Target, a response regulator transcription factor from Actinomycetes (possibly a single domain): MRLLEHVHDRRTRDDAAADRLSGQEAKVVTRVARGWTNNEVAADLNLSLSTVKTHLGRIQDKLSLRNRVEIAAWAWEHGIVR

Starting nanobody (VHH): QVQLVESGGGLVRTGGSLRLSCAASGSTSRIFLWKWYRQAPGLQREWIATILNKEFIVYASSVEGRFTGSRENEETVYLYLNNLEPEDTAVYYCEVRMRGTRDTYWGQGTQVTVSS

A model of the two together, with the target as the first chain:
Amino acid sequence: MRLLEHVHDRRTRDDAAADRLSGQEAKVVTRVARGWTNNEVAADLNLSLSTVKTHLGRIQDKLSLRNRVEIAAWAWEHGIVR
Amino acid sequence: QVQLVESGGGLVRTGGSLRLSCAASGSTSRIFLWKWYRQAPGLQREWIATILNKEFIVYASSVEGRFTGSRENEETVYLYLNNLEPEDTAVYYCEVRMRGTRDTYWGQGTQVTVSS
């Protein structure tokens, strides 16, 4: 079915985009998935707030996600964290 | 379809180190991510780490700083266990999730025993 092929293709593209996430982005994703604020992430990782926001933007661009809530949902849906 | 075999477990003294391996066969290019779990007798299986790519590796807080995961290639991941304690005694398992379909597969596990 063409509809099922499009859904599968999107999942395959999403999985491939995730392969490009960096180790710093992993640290940010896991804390966001746990419900941490940008300030909490910055303090924990010893980063500036602007650096945290830059990482969030890169994660969102790479995964085609609109905001931090969608980042958290993505992480839990895909079993990145438990 | 993927089959997984864990290895590298054994008996080690407190403070020691081990390297666990998870070797996959079958449709290994279709693997999306790898996970490590452990299960001590009488307890629930505990998530330890998720390996998405060579750089994207996340850990449970209970092992962060002591355990290190790595992805060797599409067929093999490692878990380096350092500064081991008796509480780390468990069967260690790997799990994979497949791209697209999200099907999951598990290995049989490898025993790690830490003596005092």

The site comprised a largely charged helical stretch of the target from His8 to Asp19, a mostly nonpolar patch of Leu21, Ala26, Val29 and Ile80, and the C-terminal residues through Arg82. Numbering runs sequentially along each chain, without an antibody scheme. All structures and rankings came from prediction, and no affinity was measured.

## Mutant 1

T28V/E55D/F56A ranked far better than the start and became the running best. In CDR2, Phe56 had rested against target Leu21, Ala26, Val29 and Ile80, whereas Ala56 only skimmed the surface. Asp55 lost the backbone hydrogen bond of Glu55 to target Gly23, and position 28 stayed out of contact. However, binder Lys35 and Tyr37 gained hydrogen bonds to the backbone of target Arg82. Removing the ring may have let the nanobody seat differently.

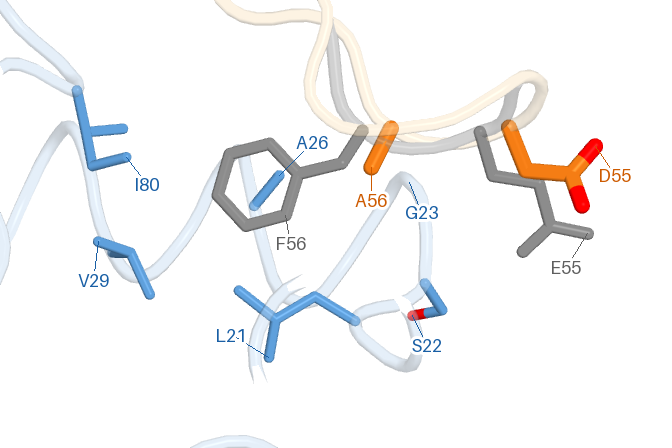
F56A and E55D near target Leu21, Gly23, Ala26 and Ile80, with old side chains gray, new ones orange and target residues blue. The close-ups each come from a single predicted structure, whose polar contacts are dashed; the text follows the consensus of the predictions, so the two can differ.

## Mutant 2

I57F ranked worse than the running best. Neither side chain at this CDR2 position held a lasting contact, but binder Lys35 and Tyr37 lost their hydrogen bonds to target Arg82, suggesting an indirect effect.

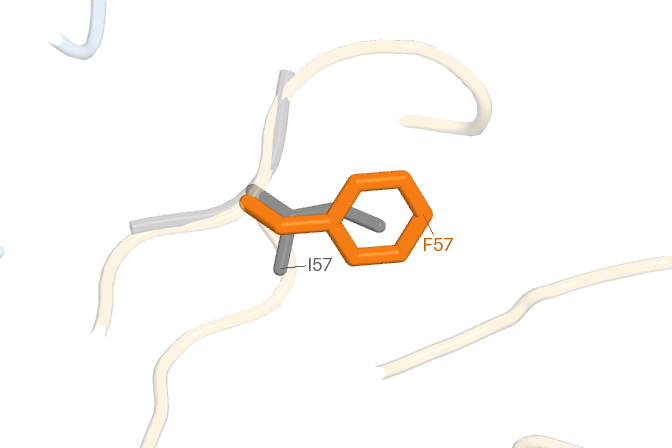
I57F, with no target residue near enough to draw.

## Mutant 3

A56F produced a large predicted loss, and the complex could not be modelled reliably. Ala56 lay close to target Leu21, Ser22, Gly23 and Ala26, probably leaving little room for a ring. This reversion pointed to F56A as an important part of the first gain.

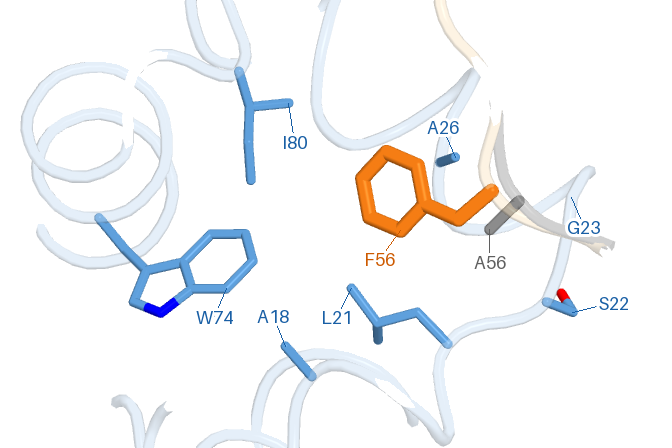
A56F beside target Leu21, Ser22, Gly23 and Ala26.

## Mutant 4

F32V/N53Q was far inferior by the score. In CDR1, Phe32 had covered target Asp15 and Ala18, while Asn53 in CDR2 had hydrogen-bonded to the backbone of target Asp19 and Leu21. Both replacements merely brushed Asp19, and the binder shifted. Valine was plausibly too short to cover the helix and glutamine too long to keep the bonds.

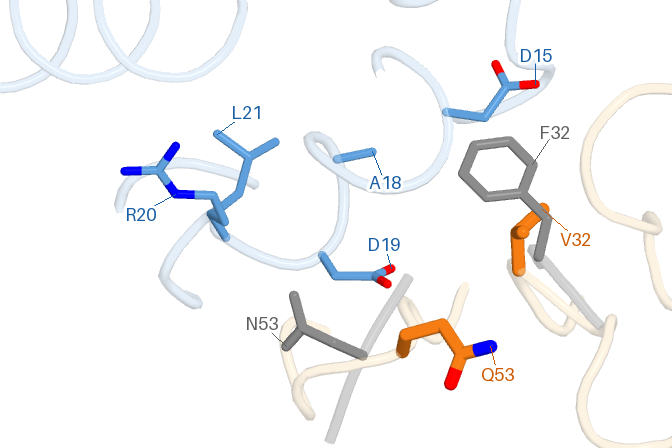
F32V and N53Q near target Asp15, Ala18, Asp19 and Leu21.

## Mutant 5

Predicted affinity was much lower for K35E/N53R/T101Q, and no dependable binding mode emerged. Lys35 had bonded to the backbone of target Gly79 and Arg82, and glutamate cannot donate such bonds. Arginine replaced the compact amide of Asn53, while Thr101 had only grazed target His8 and Arg11. The individual effects could not be separated.

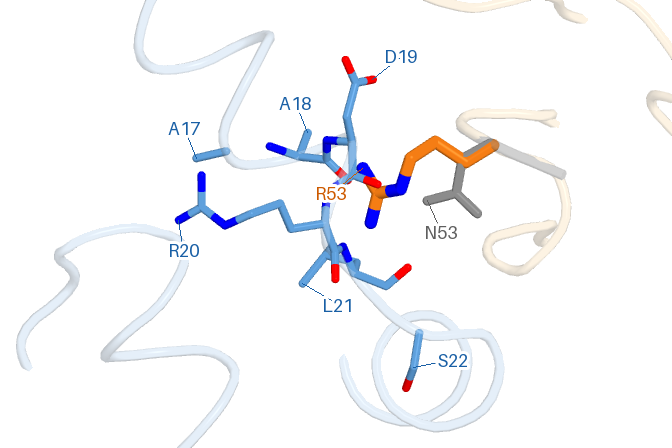
N53R laid onto the earlier design's pose, near target Asp19 and Leu21.

## Mutant 6

F32W/Y59E/R99K ranked worse. Trp32 kept the contacts of Phe32, reached target His78 and bonded to the Asp15 backbone, and Glu59 preserved the main-chain bond to target Arg34. In CDR3, however, Lys99 lay against target Asp15 and lacked the salt bridge from Arg99 to target Asp19. Binder Lys35 and Tyr37 also released target Arg82, and these losses apparently outweighed the additions.

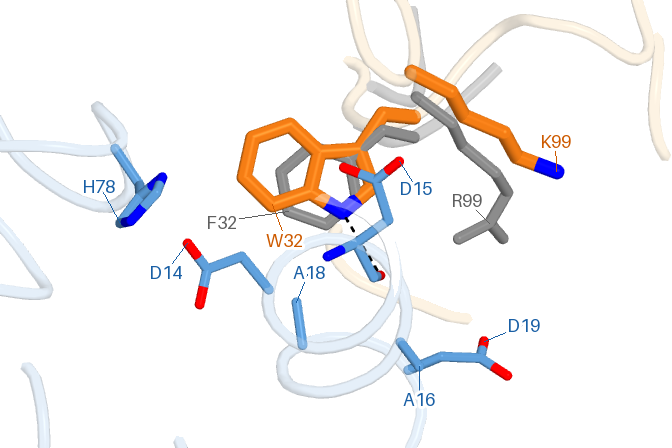
F32W and R99K near target Asp15, Ala18, Asp19 and His78.

## Mutant 7

A56Q gave a large predicted loss and left the binder's placement uncertain. A flexible polar side chain thus failed where the ring had, consistent with limited space beside target Leu21 to Gly23.

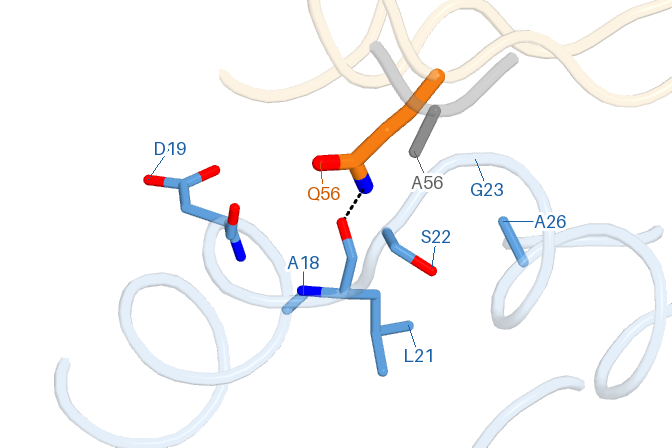
A56Q beside target Leu21, Ser22, Gly23 and Ala26.

## Mutant 8

L33R/G100S was inferior by the score. Position 33 in CDR1 exchanged nonpolar contact with target Ile80 for a hydrogen bond to the target His78 backbone. Ser100 lost the main-chain bond from Gly100 to target Asp15, perhaps because the CDR3 turn suited glycine. New bonds from binder Asn53 and Arg97 did not compensate.

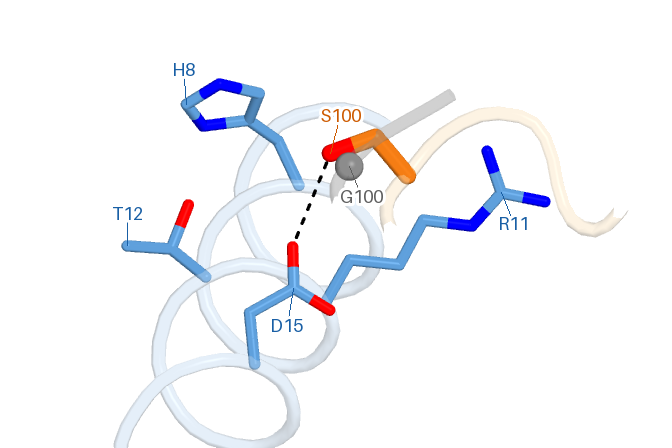
G100S near target Arg11, Thr12 and Asp15.

## Mutant 9

L52Y/G100A/T101E ranked far worse, without a credible model of the complex. Leu52 in CDR2 had contacted target Ile80, where tyrosine may have been too bulky. The mutant also replaced Gly100 and put an acid on a loop facing target Asp15, so several causes were possible.

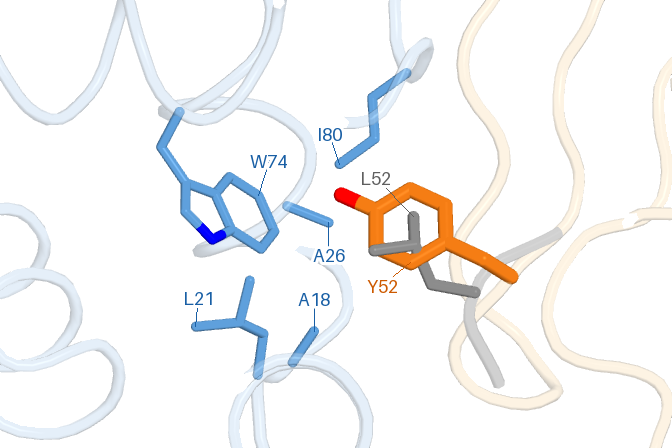
L52Y among target Ala18, Leu21, Trp74 and Ile80.

## Mutant 10

I57F/V58F brought a predicted gain and became the running best. Val58 had contacted target Ala26 and Ile80, and Phe58 extended this to Val29, while Phe57 only brushed Ala26. Binder Leu52 moved from target Ile80 to Ala18 and Leu21, and Ala56 settled against Leu21. Because I57F alone had ranked worse, fuller coverage of the nonpolar patch by Phe58 was the likelier cause, although V58F was not tested alone.

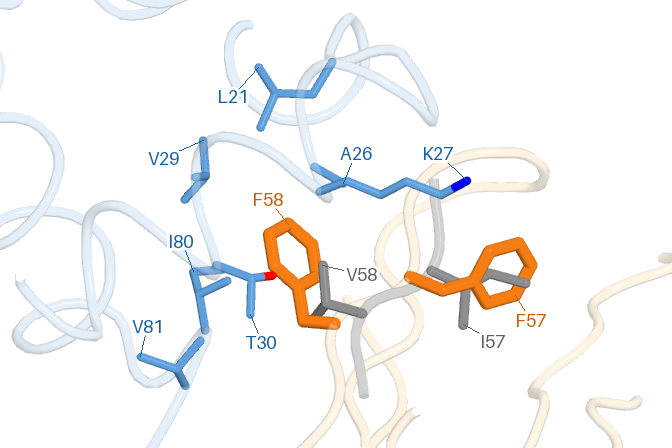
V58F and I57F near target Ala26, Val29, Thr30 and Ile80.

## Mutant 11

For F57T/F58I/R99Q, predicted affinity was far lower than for the running best. Ile58 kept target Ala26 and Ile80 but touched Thr30 instead of Val29, and Thr57 made no lasting contact. Neutral Gln99 lay against target Thr12, giving up the salt bridge to Asp19. Both nonpolar fit and charge pairing probably suffered.

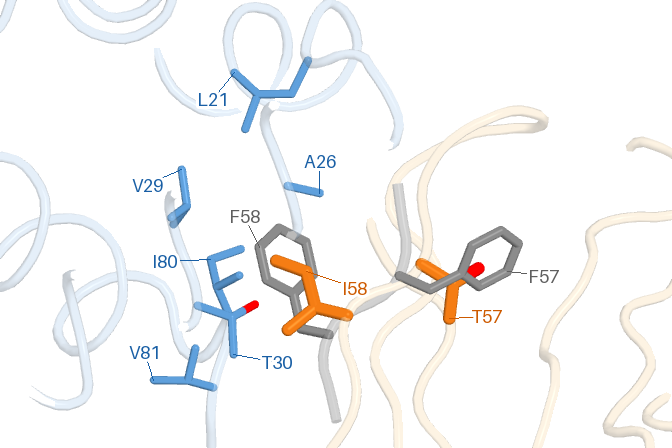
F58I and F57T near target Ala26, Val29, Thr30 and Ile80.

## Mutant 12

A56G/F58Q/G100D ranked far worse, and the binder could not be placed with confidence. The substitutions removed the methyl group touching target Leu21, put a polar amide on the nonpolar patch and brought an acid near target Asp15. Any of these could have contributed.

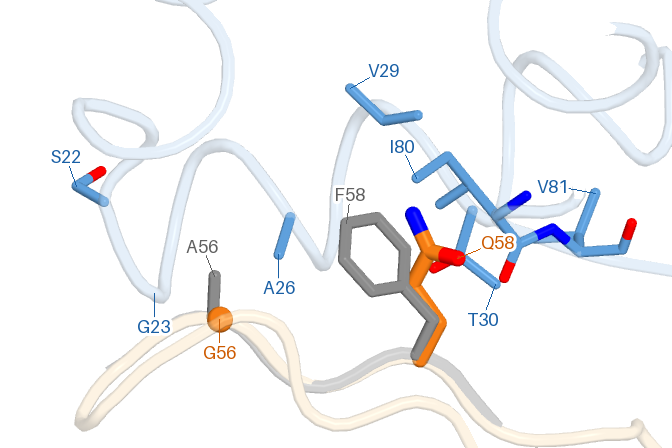
F58Q and A56G laid onto the earlier design's pose, near target Gly23, Ala26, Val29 and Ile80.

## Mutant 13

W34Y was superior by the score and became the running best. Neither residue at this CDR1 position contacted the target consistently, and the only change was that binder Thr50 lost nonpolar contact with target Ile80 while keeping its hydrogen bond. The contacts did not explain the gain.

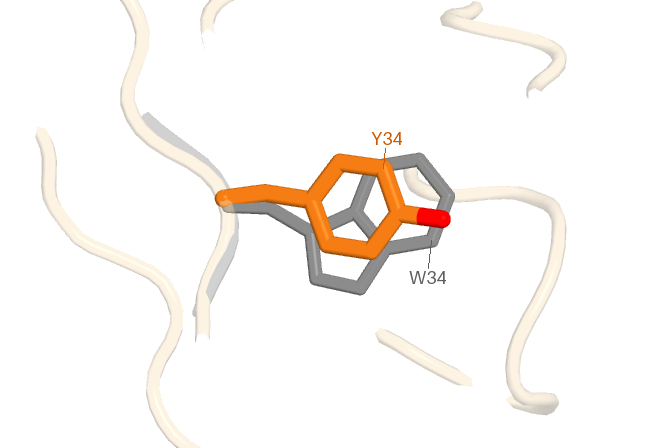
W34Y, with no target residue within drawing distance.

## Mutant 14

A large predicted loss followed N53L/D55K/R97S, with no reliable binding mode. Leucine could not reproduce the bonds from Asn53 to target Asp19 and Leu21, and serine was probably too short to replace the Arg97 bond to the target His78 backbone. The charge reversal at position 55 affected a residue that had only grazed target Gly23.

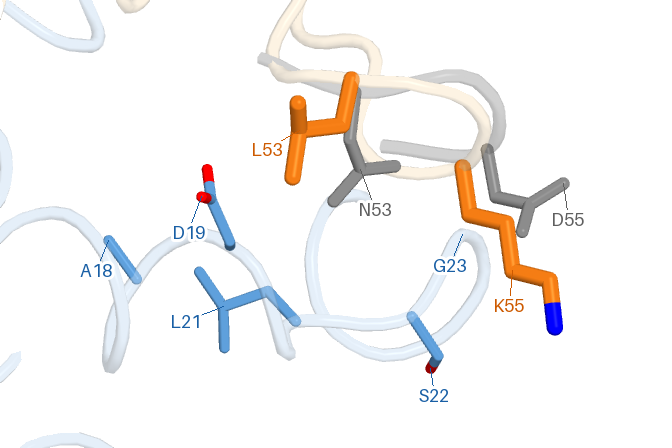
N53L and D55K laid onto the earlier design's pose, near target Asp19, Leu21 and Gly23.

## Mutant 15

R30F/T50V ranked far worse. Position 30 remained out of contact. Val50 in CDR2 still met target Ile80 but lacked the hydroxyl with which Thr50 had bonded to its backbone, and binder Tyr37 lost target Arg82. The missing hydroxyl was the more evident explanation, though it was not isolated.

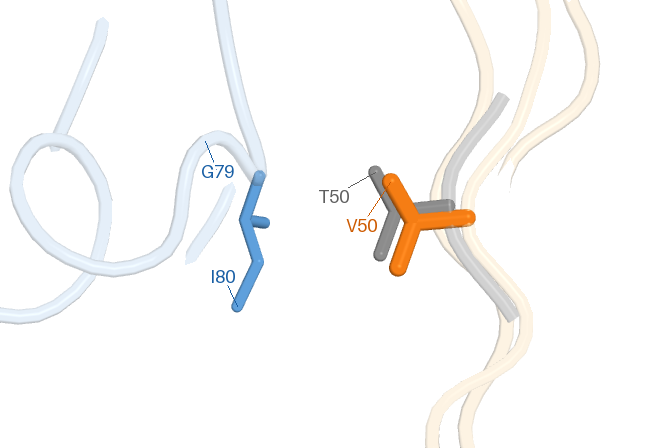
T50V beside target Gly79 and Ile80.

## Mutant 16

N53D/F58Y was far inferior by the score and yielded no trustworthy complex. Aspartate removed the hydrogen-bond donor of Asn53 and placed a negative charge near target Asp19. Tyrosine added a hydroxyl to the ring lying against target Ala26, Val29 and Ile80. Either small change could have been costly.

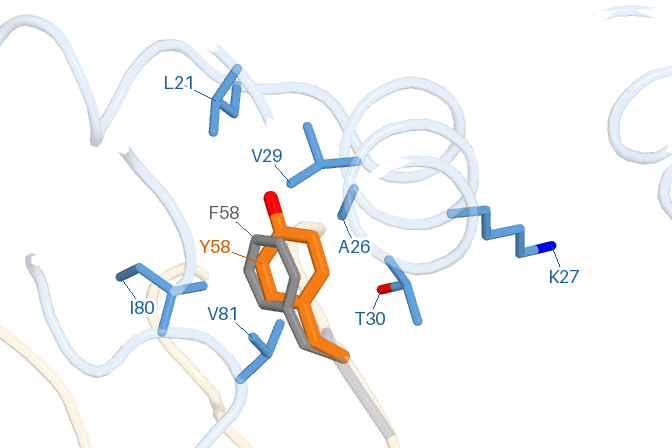
F58Y laid onto the earlier design's pose, near target Ala26, Val29 and Ile80.

## Mutant 17

Predicted affinity was much lower for A56P/F57I/F58V, whose placement was unresolved. Ile57 and Val58 had been tolerated earlier, although reverting to them removed the ring that reached target Val29. Pro56 was therefore the main suspect, possibly distorting CDR2 beside target Leu21 to Gly23.

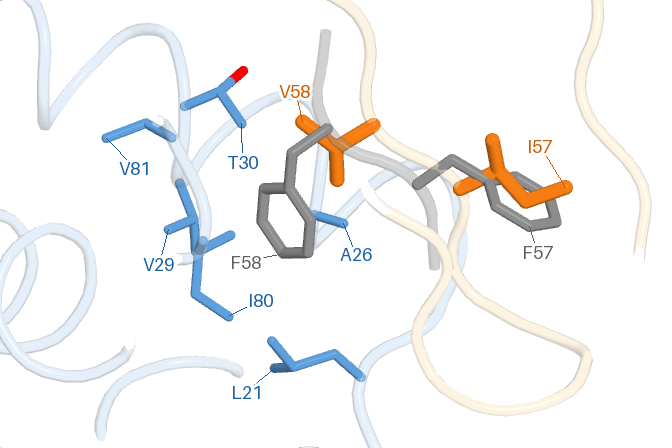
F58V and F57I near target Ala26, Val29, Thr30 and Ile80.

## Mutant 18

R30L/A56S/R97K ranked far worse. Ser56 added hydrogen bonds to the backbone of target Leu21 and Ser22, but Lys97 lost the Arg97 bond to target His78, and Leu30 stayed out of contact. The longer reach of arginine may have mattered, and the added bonds did not rescue the combination.

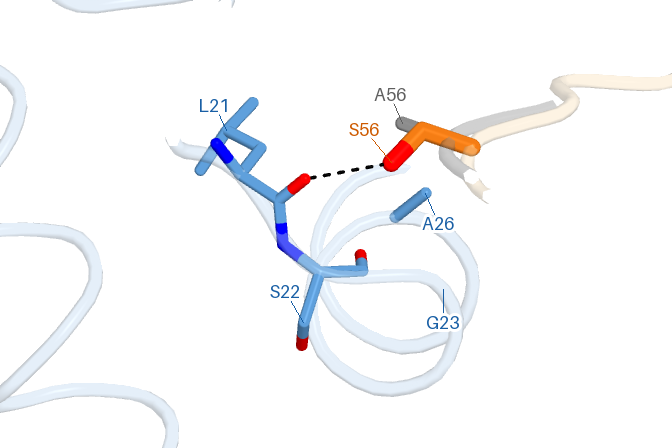
A56S beside target Leu21, Ser22, Gly23 and Ala26.

## Mutant 19

F57P caused a large predicted loss, and no convincing complex was obtained. Phe57 had only skimmed target Ala26 and Thr30, so proline more likely disturbed the backbone between binder Ala56 and Phe58 than removed an essential contact.

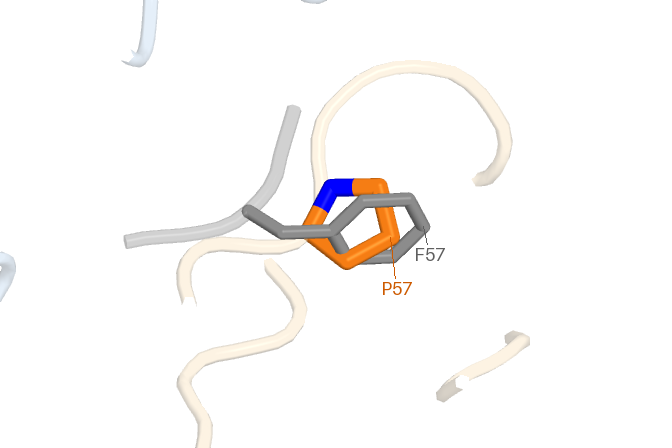
F57P, with no target residue close enough to show.

## Final design and preferences of the target

Mutant 13, carrying T28V/W34Y/E55D/F56A/I57F/V58F, was best overall. It ranked far better than the start, and its interface was predicted with confidence.

Final sequence: QVQLVESGGGLVRTGGSLRLSCAASGSVSRIFLYKWYRQAPGLQREWIATILNKDAFFYASSVEGRFTGSRENEETVYLYLNNLEPEDTAVYYCEVRMRGTRDTYWGQGTQVTVSS

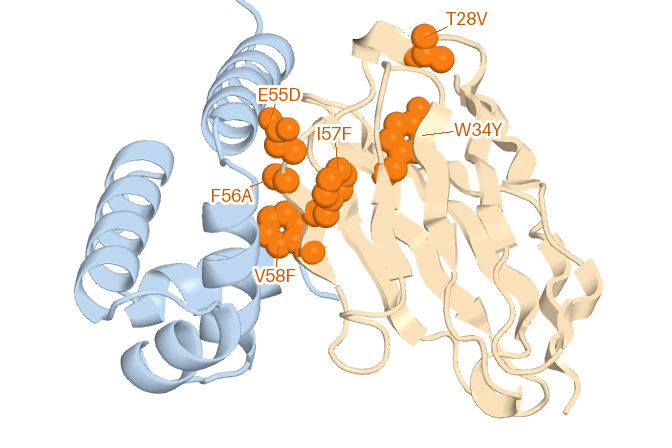
The final complex, with the target pale blue, the binder pale orange and side chains differing from the start as orange spheres.

The predictions favored a small side chain, alanine, at binder position 56, with phenylalanine at 58 covering target Ala26, Val29 and Ile80. Binder Leu52 and Phe32 supplied further nonpolar contact around target Ala18. Tyr34 was preferred to tryptophan for reasons the contacts did not reveal.

The favored designs also retained side chains that hydrogen-bonded to the target backbone: Asn53 to Asp19 and Leu21, Arg97 to His78, Thr50 to Ile80, Lys35 to Gly79 and Arg82, and Tyr37 to Arg82. In CDR3, Arg99 and Arg102 paired with target Asp19 and Asp15, with glycine kept at 100. Binder Glu64 paired with target Arg31 and Arg34, although it was never varied.

The predictions disfavored bulk at 56 and proline at 57, each tested alone. On the weaker evidence of combined substitutions, they also disfavored polar groups at 58, acids in CDR3, and replacement of Thr50, Asn53, Arg97, Arg99 or Gly100, even by similar residues.